Student: The target is a Geoglobus exonuclease of the DNA polymerase III epsilon subunit family: MVEGLRDVEFCVIDLETTGLNTKKDEIISFASIPVRDMTIHLDEAFYTLIRPEKFRVDSIKYHGITESDLRDAPTFAEVADRIEEVIDDRVIVGYAVWVDVEFLKNAFKKKLKKKLRVERYVDVAEVEAWLIKKRGSAVTFRLDFESLMKIYRVEGFQRHTALGDAFSTAYVFLKQLSQLEDYSVNVIDLVRIGRRMLF

The starting design is an 84-residue minibinder: MKLKEIYDPDMRAVQIRFKSKEAFEEFMKLFEEKVKEKGLEDDEYEVEIKKEKGSKEITAIFSSDSDEILQLVISVYLEVMEKR

The two are predicted to dock like this:
């Protein structure tokens, strides 16, 4: 018997990074929010800044995170156990989430010599593309995050922070879960849907 | 999980576990003020309270068909967190 969507632990994540290169850029903040049984568990949200090994002025400009904030932040090694704890045995959810997963895998390998295992992840943009097709419409390009927010009337929570964007993603995903249940989508189906069409 | 006794597939919720009754009451005061400010009605959401025997913790589950109300719960929670 396949696990139903209400029986699964989902972990919605978002990262802020110094750039887009998963091998040379660094994670500077991490947010996670649990979703289970069609419920966002607000008090279980986890957010941390992460001190990079190399400080870059231009990356600060895009995040609203100051150099002073980052100098006071814990290192990746200091928060790694907590990060692993919040994602362990859960289905990871996010926007362009394969990028975030790659950043995390690279950070665990480079800074801790540890292989992070993430077996199941779901991209909310891929889920939306599937839902649009199920309703009989064409999808010709990847939906951006702003479009997803508009579709689900998400006002935004502290935009351009990992925590605020993670909450926006969690709300989008909550609305998607209701629809997926209506189509009798199970966990195996959802993971397949959410991993398609990666560039 | 518990059989098919009661299952509402349309129910969407936001849950907060408060460490004390006082924390819950402070949150509710601010949340209800914001509901009134936005011209929303008390009958547009439900709050289910769960409390384990012997625990000071209060779990509040906010359910609503209104995207505006559920997002307001999230916004108020974030506001309370920022002030700490």
């Amino acid at each position: 018997m396949v696990e139903g969507l209400r029986d699964v632990e989902f972990c919605v994540i978002d990262l802020e990074t110094t750039g887009l290169n998963t091998k040379k850029d660094e994670i500077i903040s991490f947010a996670s929010i649990p979703v289970r049984d069609m419920t966002i568990h607000l008090d279980e949200a986890f957010y941390t800044l992460i001190r990079p090994e190399k400080f870059r002025v231009d990356s600060i400009k895009y995040h609203g995170i100051t150099e002073s904030d980052l100098r006071d932040a814990p290192t990746f090694a200091e928060v790694a156990d907590r990060i692993e704890e919040v994602i362990d045995d859960r289905v990871i959810v996010g926007y362009a989430v394969w990028v975030d997963v790659e950043f995390l895998k690279n950070a665990f390998k480079k800074k801790l010599k540890k292989k992070l295992r993430v077996e199941r992840y779901v991209d909310v943009a891929e889920v939306e593309a599937w839902l649009i097709k199920k309703r009989g419409s064409a999808v010709t390009f990847r939906l951006d995050f702003e479009s997803l927010m508009k579709i689900y009337r998400v006002e935004g929570f502290q935009r351009h922070t990992a925590l605020g964007d993670a909450f926006s993603t969690a709300y989008v995903f909550l609305k998607q879960l209701s629809q997926l249940e209506d189509y009798s989508v199970n966990v195996i189906d959802l993971v397949r849907i959410g991993r398609r069409m990666l560039f | 999980m518990k059989l098919k006794e009661i299952y509402d597939p349309d129910m969407r919720a936001v849950q907060i576990r408060f460490k004390s009754k006082e924390a819950f009451e402070e949150f509710m005061k601010l949340f209800e003020e914001k509901v009134k400010e936005k011209g929303l009605e008390d009958d547009e959401y439900e709050v289910e309270i769960k409390k384990e025997k012997g625990s000071k913790e209060i779990t509040a589950i906010f359910s609503s068909d209104s995207d505006e109300i559920l997002q307001l719960v999230i916004s108020v929670y974030l506001e309370v967190m920022e002030k700490r």

How does it sit?

Tutor: All structures and binding effects here are computed, not measured. The binder's first strand pairs with the target backbone, Ala13 and Gln15 hydrogen-bonding along target Met38, Ile40 and Leu42. On the binder's third helix, Ile74 and Leu78 rest against target Phe157 and Phe167, while Asp67 and Gln71 make polar contacts. Each mutant builds on the best design so far, the parent.

Student: What happens to binding if we go with Y7W and D67R?

Tutor: It is predicted to get much weaker, with no reliable binding pose. Binder Tyr7, in the first helix, has no steady target contact, whereas Asp67 hydrogen-bonds to target Tyr171 and forms a salt bridge with Lys175. Arginine might repel that lysine, but this mutant cannot separate the two mutations.

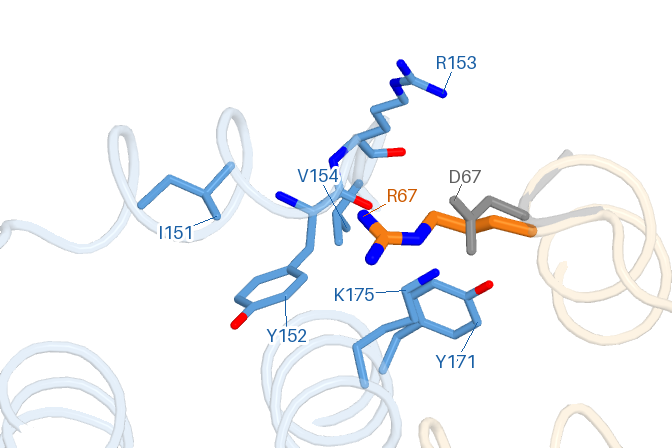
D67R overlaid on the parent's pose near target Tyr171 and Lys175, with the old side chain gray, the new one orange and target residues blue. Here and below, any dashes link polar atoms that lie close in one sampled model; the description keeps to bonds found in a majority of the models.

Student: In which direction does Q15R push binding?

Tutor: Downward, by prediction. This strand position keeps its backbone pairing and its hydrogen bond to target His41, and adds salt bridges to target Asp43 and Glu44. Those contacts don't explain the loss.

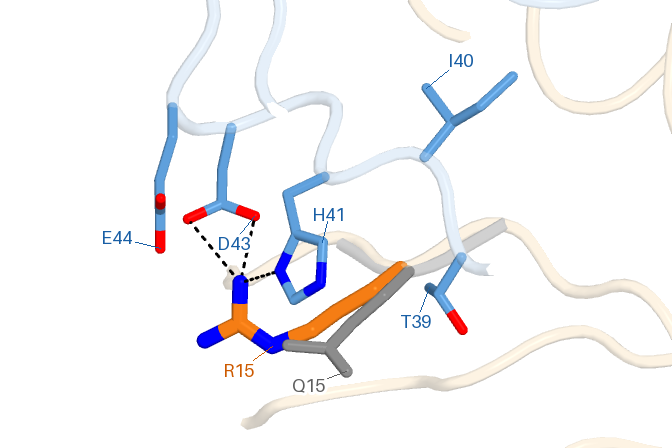
Q15R beside target His41, Asp43 and Glu44.

Student: Would you rate L70N as positive, negative or null for affinity?

Tutor: Null is the prediction. On the third helix, asparagine touches target Tyr171 as leucine does and adds a hydrogen bond to it. Hydrogen bonds to target Arg6 and Met38 disappear elsewhere, perhaps offsetting that. The parent stays.

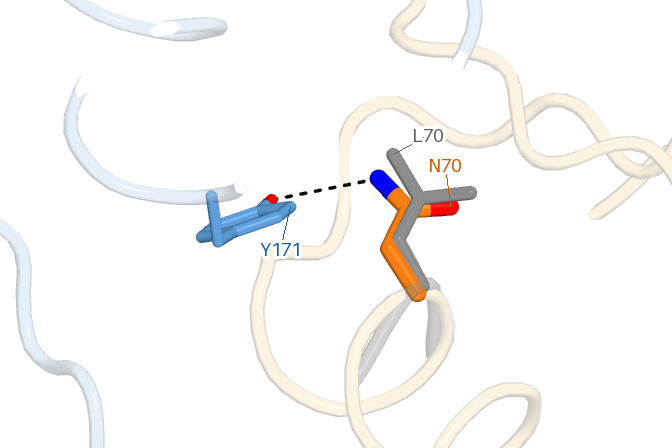
L70N beside target Tyr171.

Student: Is D67W enhancing, neutral or detrimental?

Tutor: Strongly detrimental in the model, which finds no convincing complex. Tryptophan cannot reproduce aspartate's salt bridge to target Lys175, and may fit poorly beside target Tyr171.

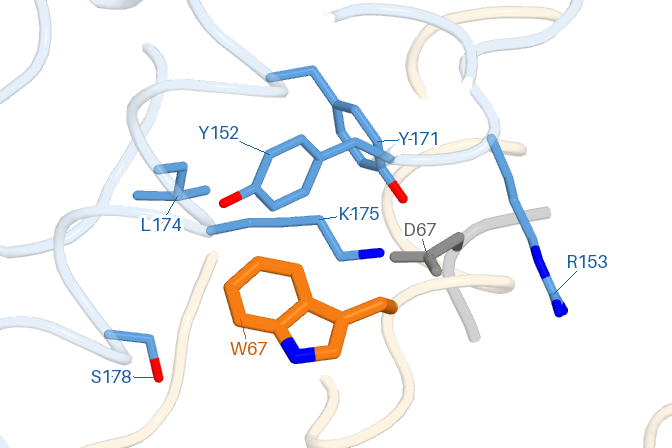
D67W near target Tyr171, Leu174 and Lys175.

Student: Quick check on Q15Y: gain, loss or wash?

Tutor: A large predicted loss, leaving the binder's placement uncertain. Glutamine lies against target His41 within the strand pairing, where a bulky ring may be hard to accommodate.

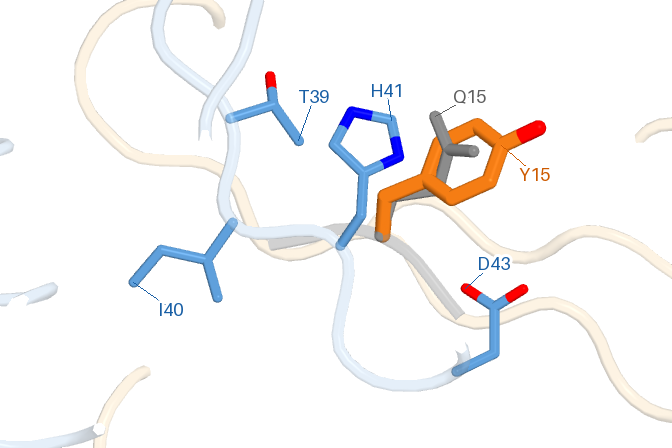
Q15Y near target Thr39, His41 and Asp43.

Student: If Q15A were the only difference from the parent, would binding remain the same?

Tutor: Yes, it is expected to be about the same. Alanine loses the hydrogen bond to target His41 but still touches it and keeps the backbone pairing, suggesting that the backbone matters most here. The parent keeps Gln15.

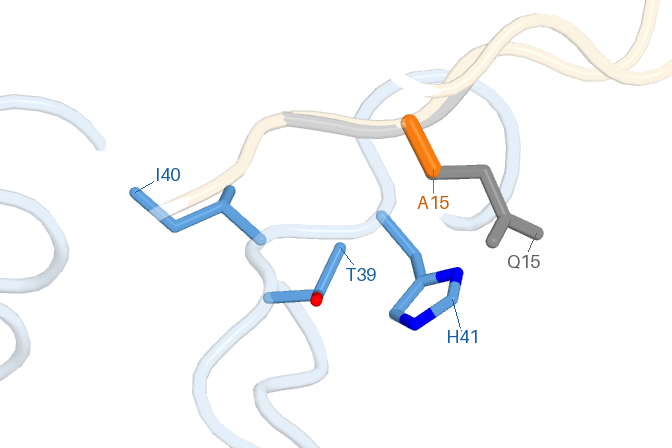
Q15A beside target Thr39, Ile40 and His41.

Student: What happens with D67V?

Tutor: Predicted binding gets much weaker, and no dependable pose emerges. Valine is compact but can neither hydrogen-bond to target Tyr171 nor pair with Lys175. Losing aspartate's chemistry, more than adding bulk, is the likely common problem at this position.

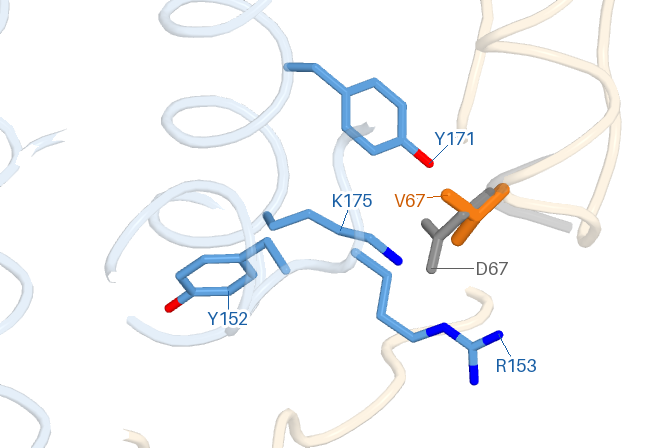
D67V near target Tyr171 and Lys175.

Student: Which way does L78Y push binding?

Tutor: Downward, in the model. Tyrosine retains leucine's contacts with target Phe157, Leu163 and Phe167, and also touches and hydrogen-bonds to Gln158. The contacts offer no clear reason for the decline.

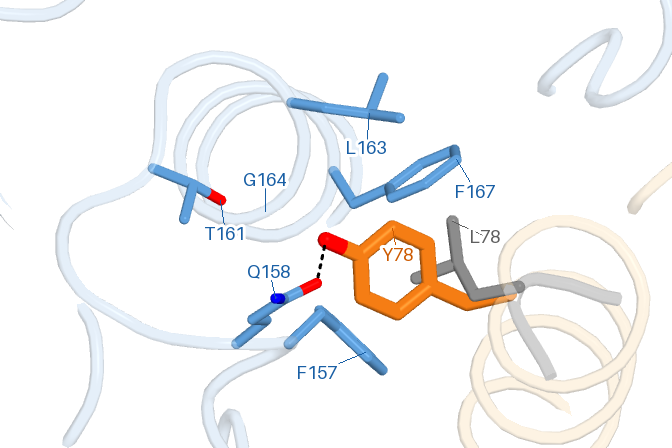
L78Y among target Phe157, Gln158, Leu163 and Phe167.

Student: How would you rate I74V with L78V?

Tutor: Strongly negative for predicted affinity. Binder position 74 loses target Leu42, while position 78 loses target Leu163 and Phe167 and only grazes Phe157 and Gln158. Binder Arg17 also loses its backbone hydrogen bond to target Asp43. The shorter side chains probably underfill this hydrophobic patch, though neither can be blamed alone.

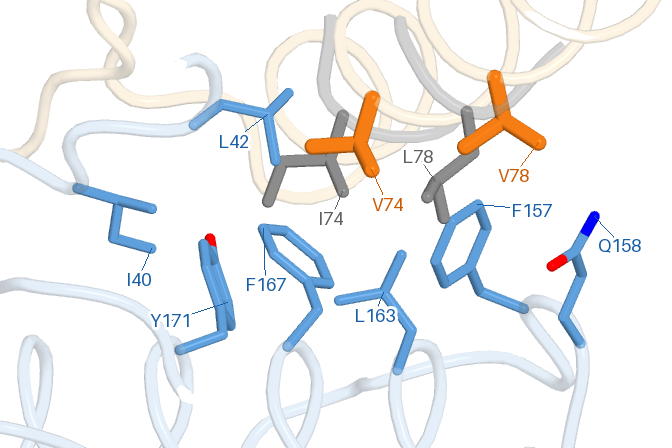
I74V and L78V near target Leu42, Phe157, Leu163 and Phe167.

Student: How would you classify R12M?

Tutor: Enhancing, by prediction. In the loop before the binder's first strand, arginine lies against target Leu174 and Lys175, bringing positive charges together. Methionine keeps both neighbours and also reaches target Met38 and Tyr171, so less repulsion and more hydrophobic packing plausibly help. This mutant becomes the parent.

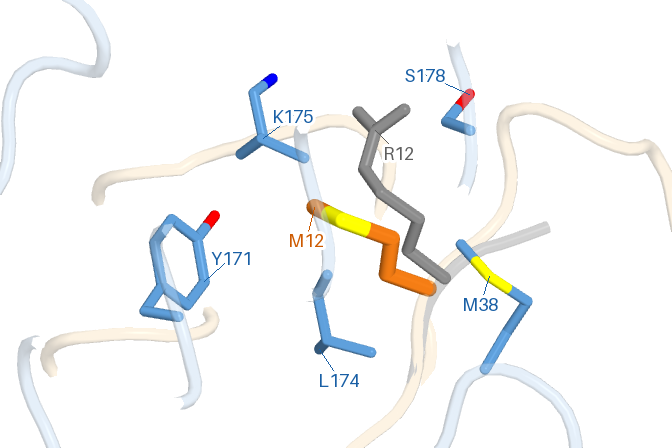
R12M among target Met38, Tyr171, Leu174 and Lys175.

Student: And M12F: gain, loss or wash?

Tutor: A predicted wash. Phenylalanine keeps target Leu174 and Lys175 but trades Met38 and Tyr171 for Ser178, and binder Ala13 loses its backbone bond to target Met38. Either uncharged, hydrophobic side chain seems acceptable. Met12 stays in the parent.

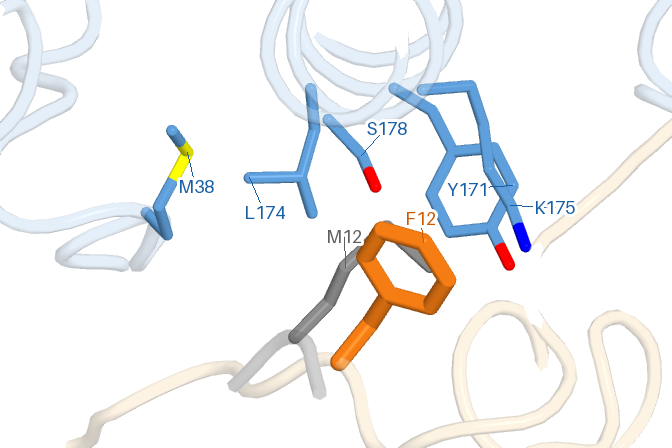
M12F near target Leu174, Lys175 and Ser178.

Student: If I74M and L78Y were the only differences from the parent, would binding remain the same?

Tutor: No, it is predicted to increase. Binder Met74 keeps target Phe157 and Phe167 and exchanges Leu42 for Ile40 and Tyr171. Binder Tyr78 keeps leucine's partners, adds target Gly164 and hydrogen-bonds to the Gln158 backbone. Along the strand, binder Gln15 gains hydrogen bonds to target Asp43 and loses its bond to His41. Since L78Y alone is unfavorable in the starting design, flexible methionine may let the ring settle differently, although I74M is untested alone and the parent now has Met12 too. Both mutations carry forward.

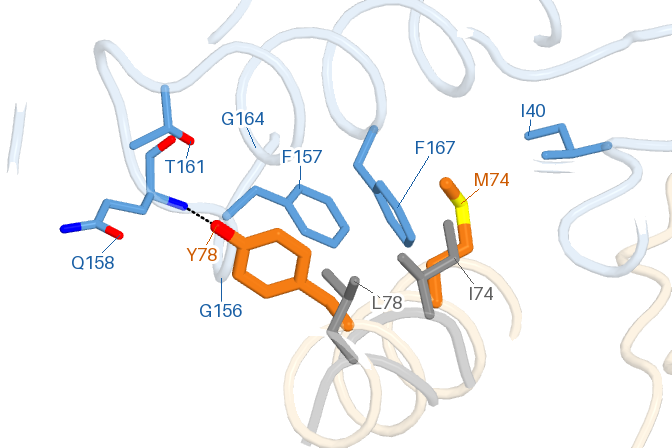
I74M and L78Y among target Ile40, Phe157, Gln158, Gly164 and Phe167.

Student: What happens if we go with Q15L?

Tutor: Modelled binding gets weaker. The backbone pairing survives, but leucine loses the contact with target His41 and the side-chain hydrogen bond to Asp43. Binder Arg17 also loses its bond to that aspartate's backbone. Given the earlier tolerance for alanine, a larger, branched hydrophobe may simply sit badly on this polar edge.

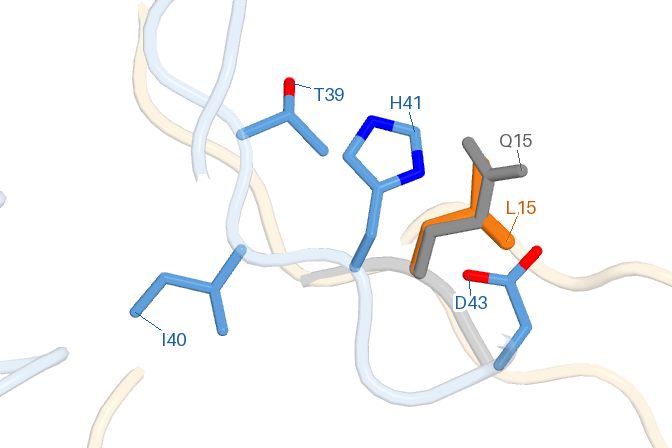
Q15L beside target His41 and Asp43.

Student: Where does Y78F push binding?

Tutor: Nowhere much, by prediction. Phenylalanine covers the same target patch without the hydrogen bond to Gln158, so the ring appears to matter more than the hydroxyl. The parent keeps Tyr78.

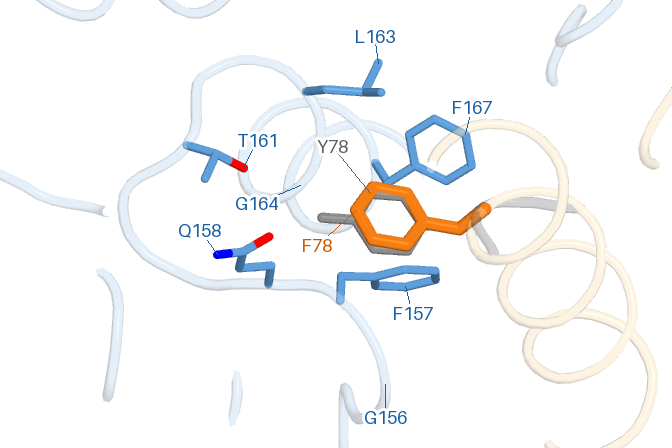
Y78F among target Phe157, Gln158, Leu163 and Phe167.

Student: Is I16V with Y78F positive, negative or null?

Tutor: Null, as computed. On the binder's strand, valine touches target Leu42 just as isoleucine does, and phenylalanine again preserves the ring contacts. Binder Met74 gains target Leu42, while binder Ser75 and Met81 lose target Phe157 and Leu163, respectively. Neither mutation is kept.

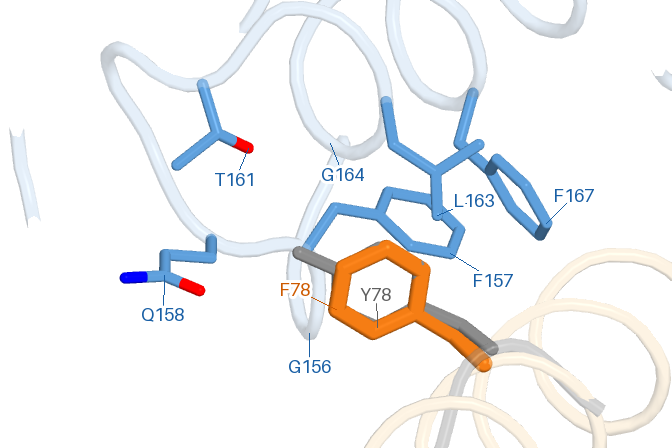
Y78F in the double mutant, near target Phe157, Leu163 and Phe167.

Student: How would you classify R17I with L70A?

Tutor: Strongly detrimental to predicted affinity. On the binder's strand, Ile17 still touches target Asp43 but lacks arginine's salt bridge and hydrogen bond. Binder Ala70 rests on target Tyr171, which leucine only brushes, and binder Met12 and Ala13 lose contacts with target Met38. The missing charge pair is a plausible cause, but neither mutation is isolated.

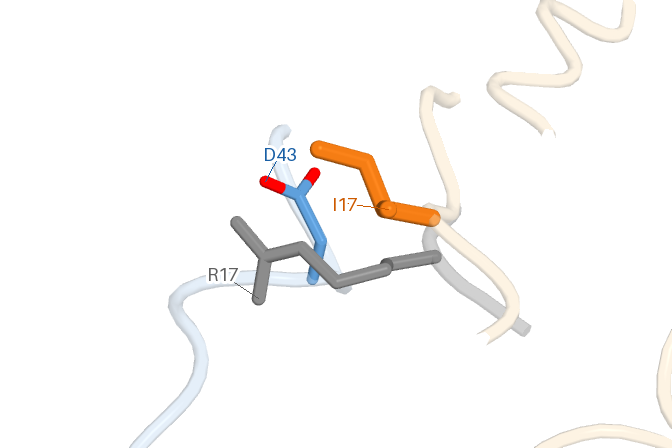
R17I beside target Asp43.

Student: D10E with L70S: gain, loss or wash?

Tutor: A predicted loss. In the binder's loop, Asp10 forms a salt bridge with target Arg6, albeit near the like-charged Glu181; glutamate leaves both and merely skims target Ser178. Binder Ser70 gives up leucine's faint touch on target Tyr171. The lost salt bridge may matter, though either mutation could contribute.

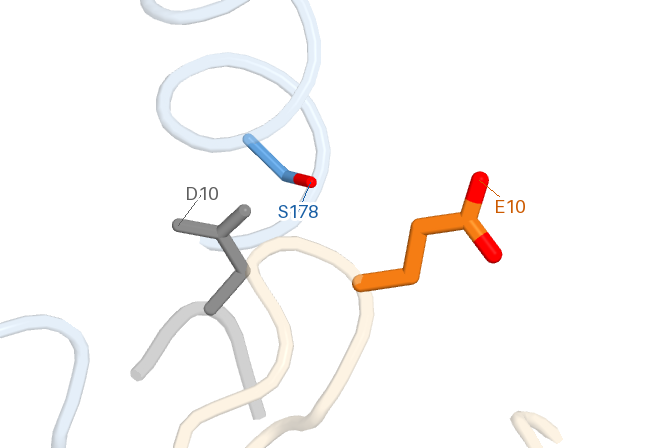
D10E near target Ser178, with the parent overlaid on the mutant's pose.

Student: Which design is best overall?

Tutor: The one carrying R12M, I74M and L78Y. It has a confidently modelled interface and is predicted to bind far better than the start.

Its sequence is: MKLKEIYDPDMMAVQIRFKSKEAFEEFMKLFEEKVKEKGLEDDEYEVEIKKEKGSKEITAIFSSDSDEILQLVMSVYYEVMEKR

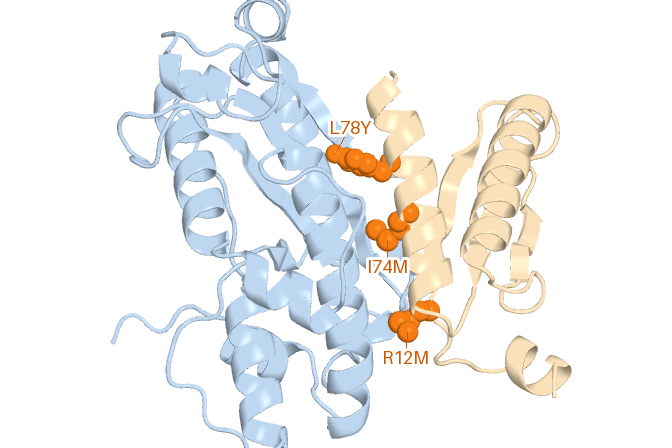
The final complex, with the target pale blue, the binder pale orange and the side chains changed by R12M, I74M and L78Y as orange spheres.

Student: So what does this target want from a binder?

Tutor: The predictions favor a strand paired to the target backbone through binder positions 13 and 15, with glutamine or alanine at 15 over arginine, tyrosine or leucine. Beside it, they favor a helix that fills the patch around target Phe157, Leu163 and Phe167, best with methionine at binder position 74 together with tyrosine or phenylalanine at 78. Shortening both to valine is disfavored.

Near target Lys175, they favor a hydrophobic residue over arginine at binder position 12, and aspartate at 67, where every replacement tried undermines the pose. More tentatively, they favor keeping binder Asp10 and Arg17 opposite target Arg6 and Asp43. Avoid assuming that an extra hydrogen bond or salt bridge will by itself improve predicted binding.